# A nanobody against a Sphingomonas EthD family reductase

Target, the reductase or possibly one domain of it: MAILSLHYRMPEDGTFDFDYYTSEHLRLVQRIWGPLLTQVQVLKGVAAPGSQANPDFALITLLHFASDADLTSALAHPEAGSLQQDIANFSPVLPAMQFNSELAG

Starting nanobody: QVQLQESGGGLVQPGGSLRLSCAASGTDIRYNPMGWYRQAPGKERELVASILLFGYKIYAESVEGRFTISRDNVKNTLYLQMNSLKPEDTAMYYCRDEYTKSWGQGTQVTVSS

The site comprised a helical stretch of the target from T72 to I87, interrupted by the H77–E79 loop, together with W33, loop residues L94 and P95, and strand residues L6, M97 and F99. Numbering is sequential along each chain rather than by an antibody scheme.

All structures and outcomes came from computation, with nothing measured experimentally. Each candidate was made from, and compared with, the best design so far, called the incumbent.

## The CDR2 tip and the base of CDR3

The first candidate carried L53Y, replacing a CDR2 leucine that lay against target W33, L75, A80 and Q84. It was inferior by the score and could not be placed reliably. The larger ring may have lacked room beside the binder's F54.

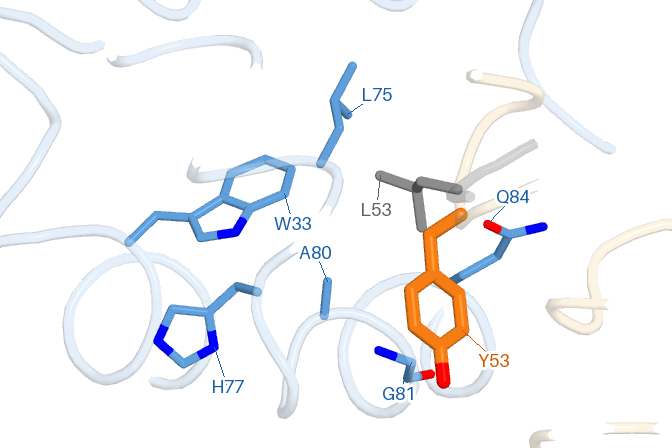
L53Y near target W33, L75, A80 and Q84, with the old side chain gray, the new one orange and target residues blue. Only one of the repeated predictions is pictured each time, with dashes for its possible hydrogen bonds; the text counts only contacts that most of the models share.

E98L altered a CDR3 glutamate that only grazed target P78. The change was computed to be unfavorable, and the binding pose became uncertain. So marginal a contact did not explain the result.

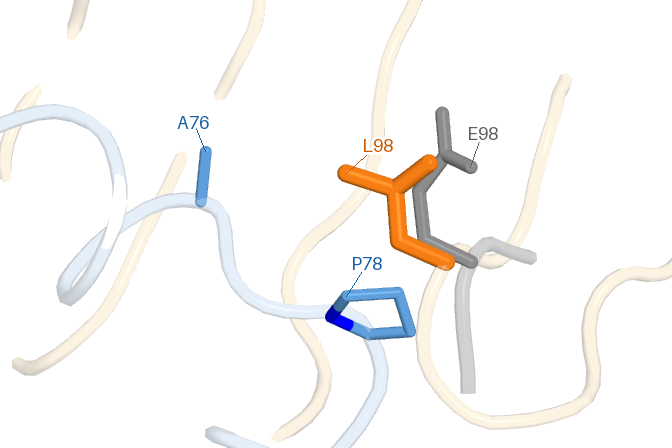
E98L beside target A76 and P78.

F54L replaced a CDR2 phenylalanine that touched target L6, Q84, I87, P95 and M97 and made a backbone hydrogen bond to Q84. The modelled interaction got stronger, and this candidate became the incumbent. Leucine kept the hydrogen bond, gave up target L6 and I87, and reached L94. A smaller, flexible hydrophobic group probably suited this patch better than a rigid ring.

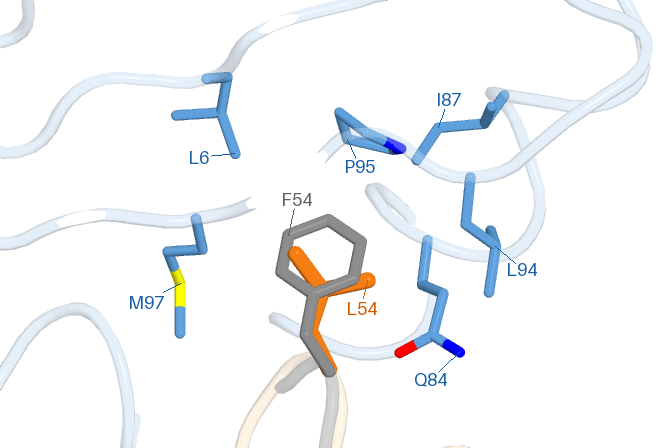
F54L among target L6, Q84, I87, L94, P95 and M97.

## CDR1 and the neighboring CDR2 positions

The next candidate paired P33M with I58L. In CDR1, P33 rested on target A76 and P78, while I58 in CDR2 just brushed T72. The pair was far inferior by the score, with no dependable pose. Losing proline may have loosened CDR1, but the two effects could not be separated.

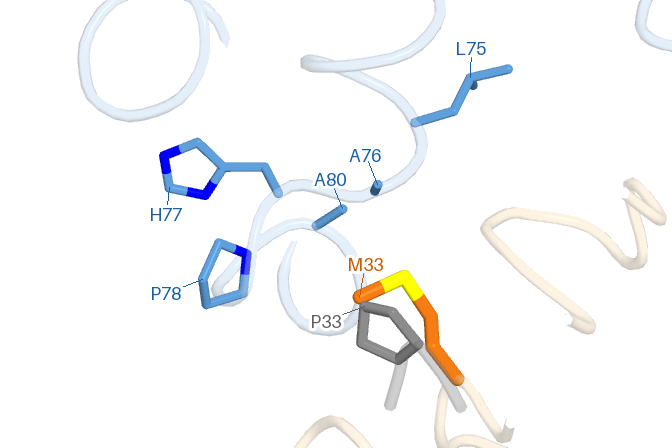
P33M near target L75, A76 and P78.

Y31G removed the CDR1 side chain that covered target G81, Q84 and Q85. The modelled interaction weakened, and its geometry was unclear. Glycine in a helix leaves a flat spot on which a ring can lie, and that packing at target G81 was presumably lost.

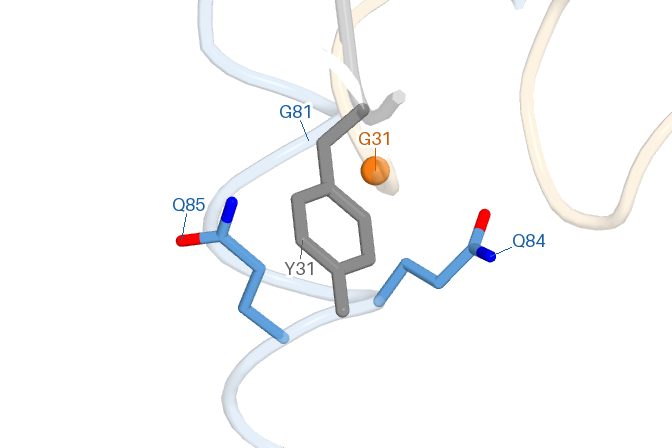
Y31G opposite target G81, Q84 and Q85.

Y31W put a larger ring in place of the same tyrosine. This was computed to be highly unfavorable and gave no trustworthy placement. Aromatic character was apparently not enough, and size or the hydroxyl may also have mattered.

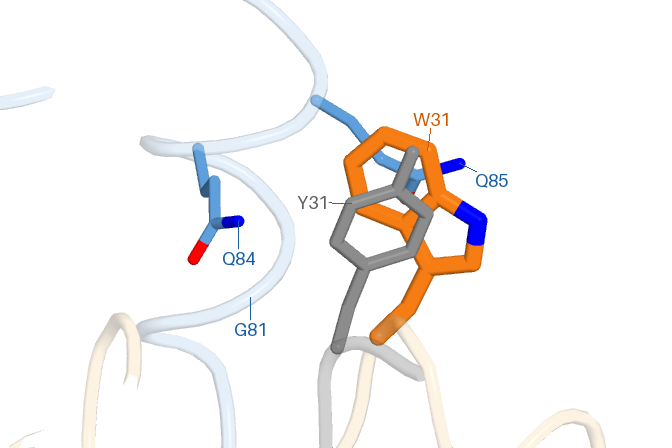
Y31W laid onto the earlier design's pose, with target G81, Q84 and Q85.

L52G stripped away a CDR2 leucine that contacted target L75 and A76. The modelled interaction got much weaker, and the pose was unresolved. Glycine likely left this nonpolar patch uncovered and made the loop more flexible.

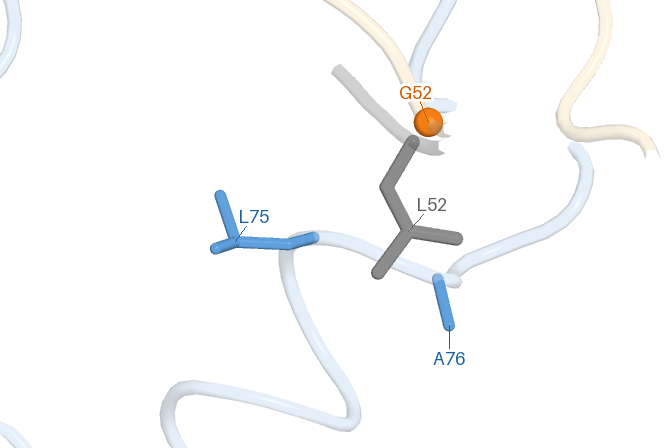
L52G laid onto the earlier design's pose, with target L75 and A76.

Y31L and P33F together altered the CDR1 contacts with target G81, Q84 and Q85 and with A76 and P78, respectively. The candidate was inferior by the score and lacked a reliable arrangement. Both new residues were hydrophobic, which suggested that shape counted for more here than hydrophobicity alone.

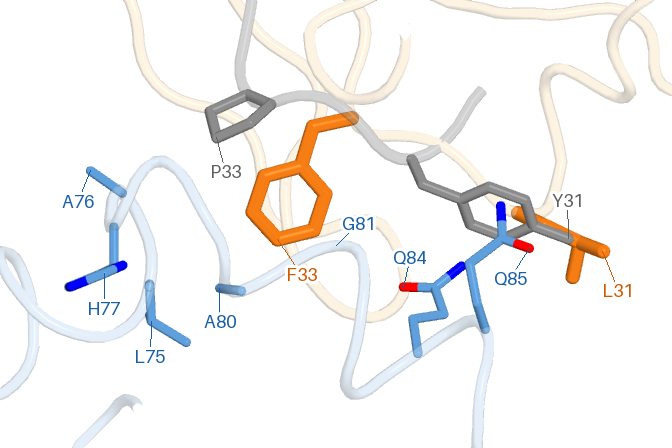
Y31L and P33F near target A76, G81, Q84 and Q85.

Y31R offered arginine where tyrosine met target G81, Q84 and Q85. Computation found it strongly unfavorable and could not settle on a pose. Arginine can hydrogen-bond to glutamines, but its mobile, charged chain was probably a poor substitute for a ring lying on the helix.

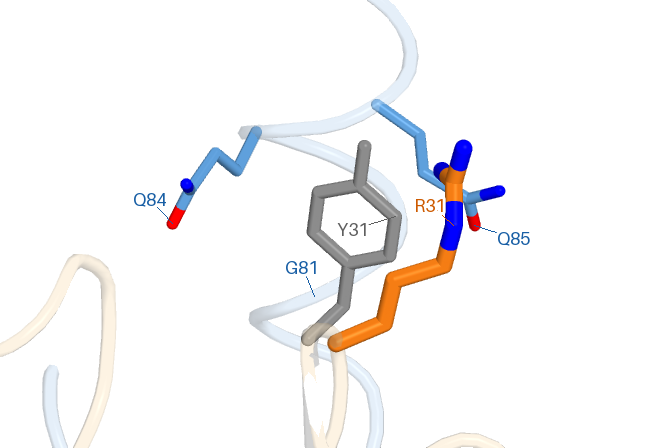
Y31R laid onto the earlier design's pose, with target G81, Q84 and Q85.

## CDR2 and CDR1 along the target helices

L53F was combined with L54R. In the incumbent, L53 touched target W33, L75 and A80, and L54 touched Q84, L94, P95 and M97. The candidate was far inferior by the score, its position on the target uncertain. Burying a charge among nonpolar residues was a plausible cause, although neither change was isolated.

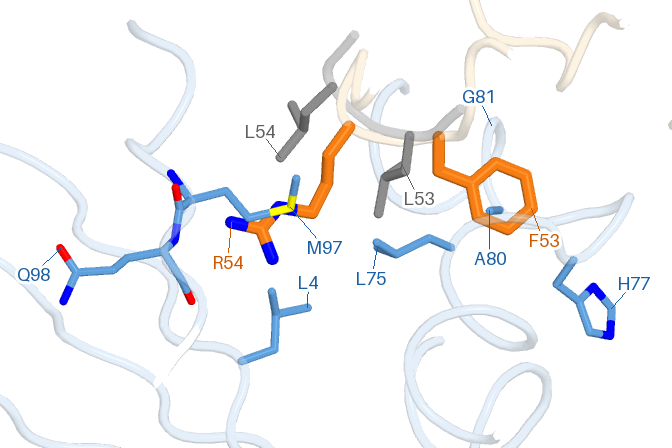
L53F and L54R laid onto the earlier design's pose, near target L75, A80 and M97.

L53Y was then made with leucine at binder position 54, again replacing the side chain that met target W33, L75 and A80. The modelled interaction got much stronger, making this the new incumbent. Tyrosine retained those contacts, added target L83, Q84 and M97, and formed a backbone-to-backbone hydrogen bond with L75.

This candidate differed from the first only at position 54, so the value of Y53 depended on its neighbor. A likely explanation was that two adjacent rings crowded each other, whereas L54 let the tyrosine settle into the hydrophobic pocket.

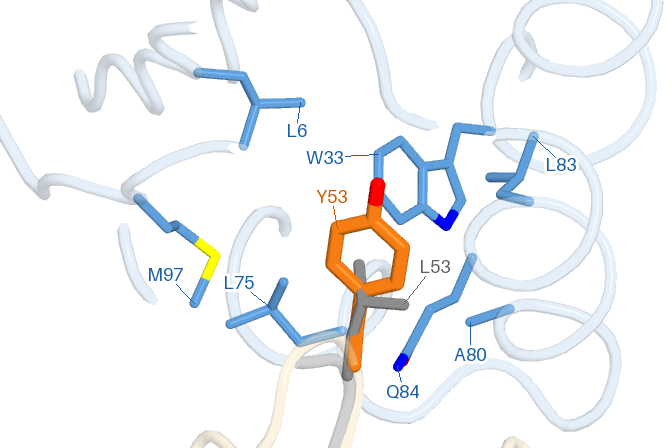
L53Y among target W33, L75, A80, L83, Q84 and M97.

Y31R and P33D placed two charges in CDR1, where tyrosine had covered target G81, Q84 and Q85 and proline had met P78. The pair was computed to be very unfavorable, and no credible pose emerged. Y31R alone had already fared badly in the previous incumbent, so the aspartate's share was unknown.

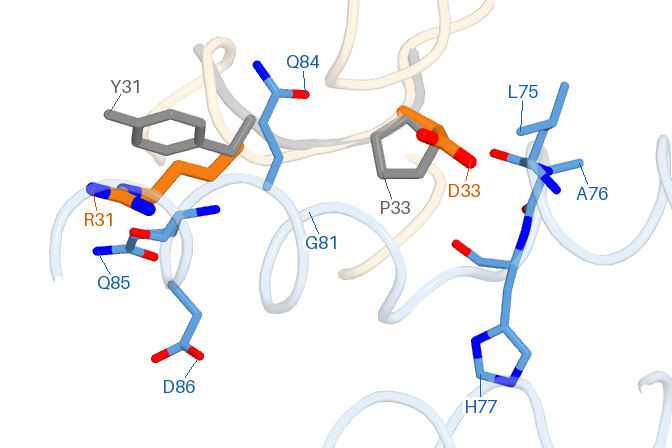
Y31R and P33D laid onto the earlier design's pose, near target A76, G81, Q84 and Q85.

## The strand face and the P78 loop

L52Y and Y99Q changed a CDR2 leucine on target L75 and A76 and a CDR3 tyrosine on P78 and E79. The result was inferior by the score. Y52 kept both contacts, Q99 touched only target P78, and the binder's Y56 lost target M97. Added bulk at 52 may have shifted CDR2, but either change could have been responsible.

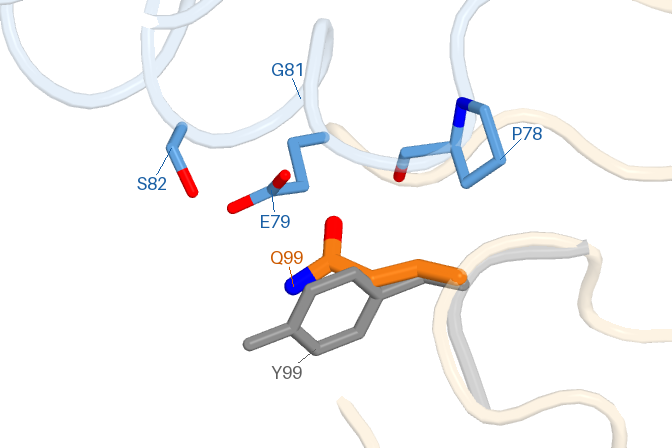
Y99Q near target P78 and E79.

L54I exchanged the leucine on target Q84, L94, P95 and M97 for its isomer. The modelled interaction became much weaker. The backbone hydrogen bond to Q84 survived, as did packing against Q84 and P95, but the contacts with L94 and M97 disappeared. Isoleucine branches closer to the backbone, which probably kept it from filling the same space.

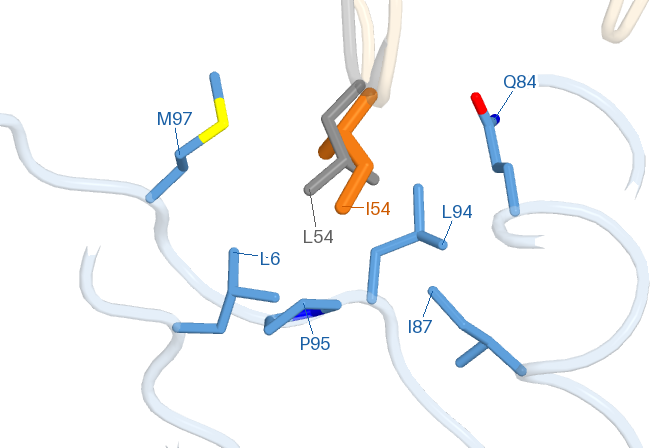
L54I among target Q84, L94, P95 and M97.

Y56D replaced a CDR2 tyrosine lying across target L75, M97 and F99. It was far inferior by the score, with no well-defined pose. A short, charged side chain was unlikely to cover this nonpolar surface, and would pay a penalty for shedding water there.

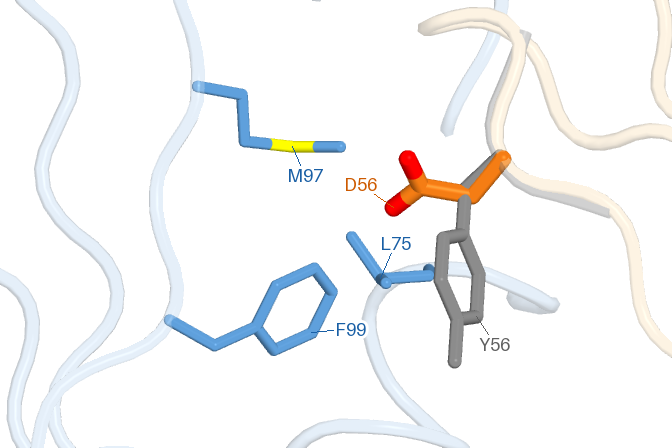
Y56D laid onto the earlier design's pose, with target L75, M97 and F99.

Y31L and Y53R removed two tyrosines, one on target G81, Q84 and Q85 and the other in the pocket lined by W33, L75, A80, L83, Q84 and M97. The combination was computed to be highly unfavorable and could not be positioned with confidence. Losing both rings while charging the pocket could account for this, though their separate costs were unknown.

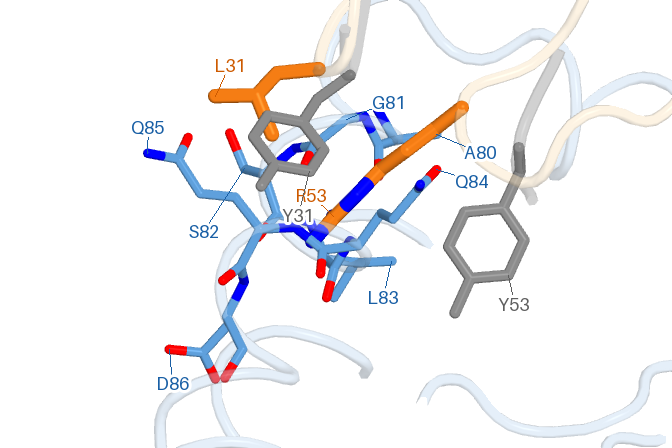
Y31L and Y53R laid onto the earlier design's pose, near target A80, G81, L83, Q84 and Q85.

E98G and Y99K altered CDR3, where E98 skimmed target P78 and Y99 touched P78 and E79. The candidate was superior by the score and became the incumbent. G98 still grazed P78, K99 packed against P78 alone, and the binder's P33 shifted from target P78 to A76. These contacts did not explain the gain. A more positive loop near target E79 may have helped, but no salt bridge was seen, and neither change could be credited alone.

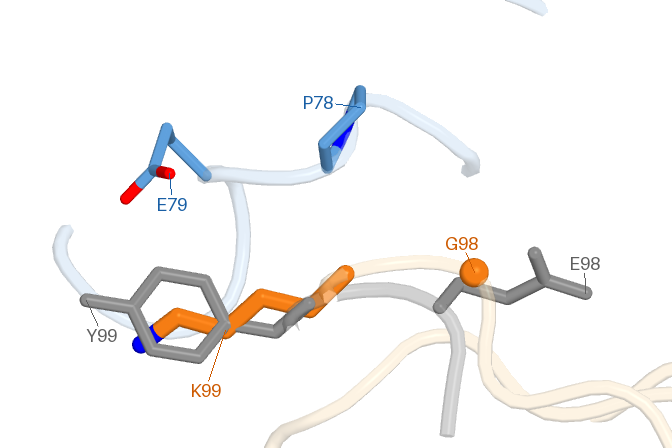
E98G and Y99K beside target P78 and E79.

## What the target wants from a binder

The best design carried L53Y, F54L, E98G and Y99K. It was far superior to the start by the score, and its predicted interface was confident.

Its sequence: QVQLQESGGGLVQPGGSLRLSCAASGTDIRYNPMGWYRQAPGKERELVASILYLGYKIYAESVEGRFTISRDNVKNTLYLQMNSLKPEDTAMYYCRDGKTKSWGQGTQVTVSS

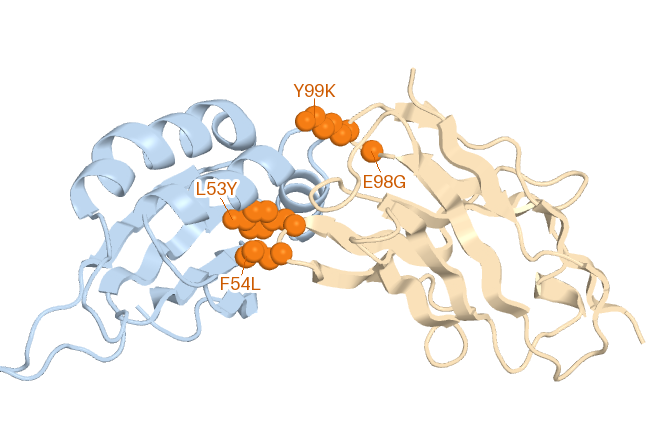
The final complex, with the target pale blue, the binder pale orange and side chains that differ from the start as orange spheres.

The predictions favored a largely hydrophobic interface carried by CDR2. Binder position 53 called for tyrosine in the pocket around target W33, L75 and L83, provided that position 54 held leucine, which suited target P95 and M97 better than phenylalanine or isoleucine did. Both positions also made backbone hydrogen bonds. The models further favored keeping L52 on target L75 and A76, Y56 on L75, M97 and F99, and Y31 over G81, Q84 and Q85.

Evidence was less direct for keeping the binder's P33, which was only changed alongside other residues, and for G98 and K99, which were favored as a pair near the target's P78 loop. The predictions argued against adjacent rings at 53 and 54, charges on the nonpolar face of CDR2, glycine at 52, and every replacement tried for Y31.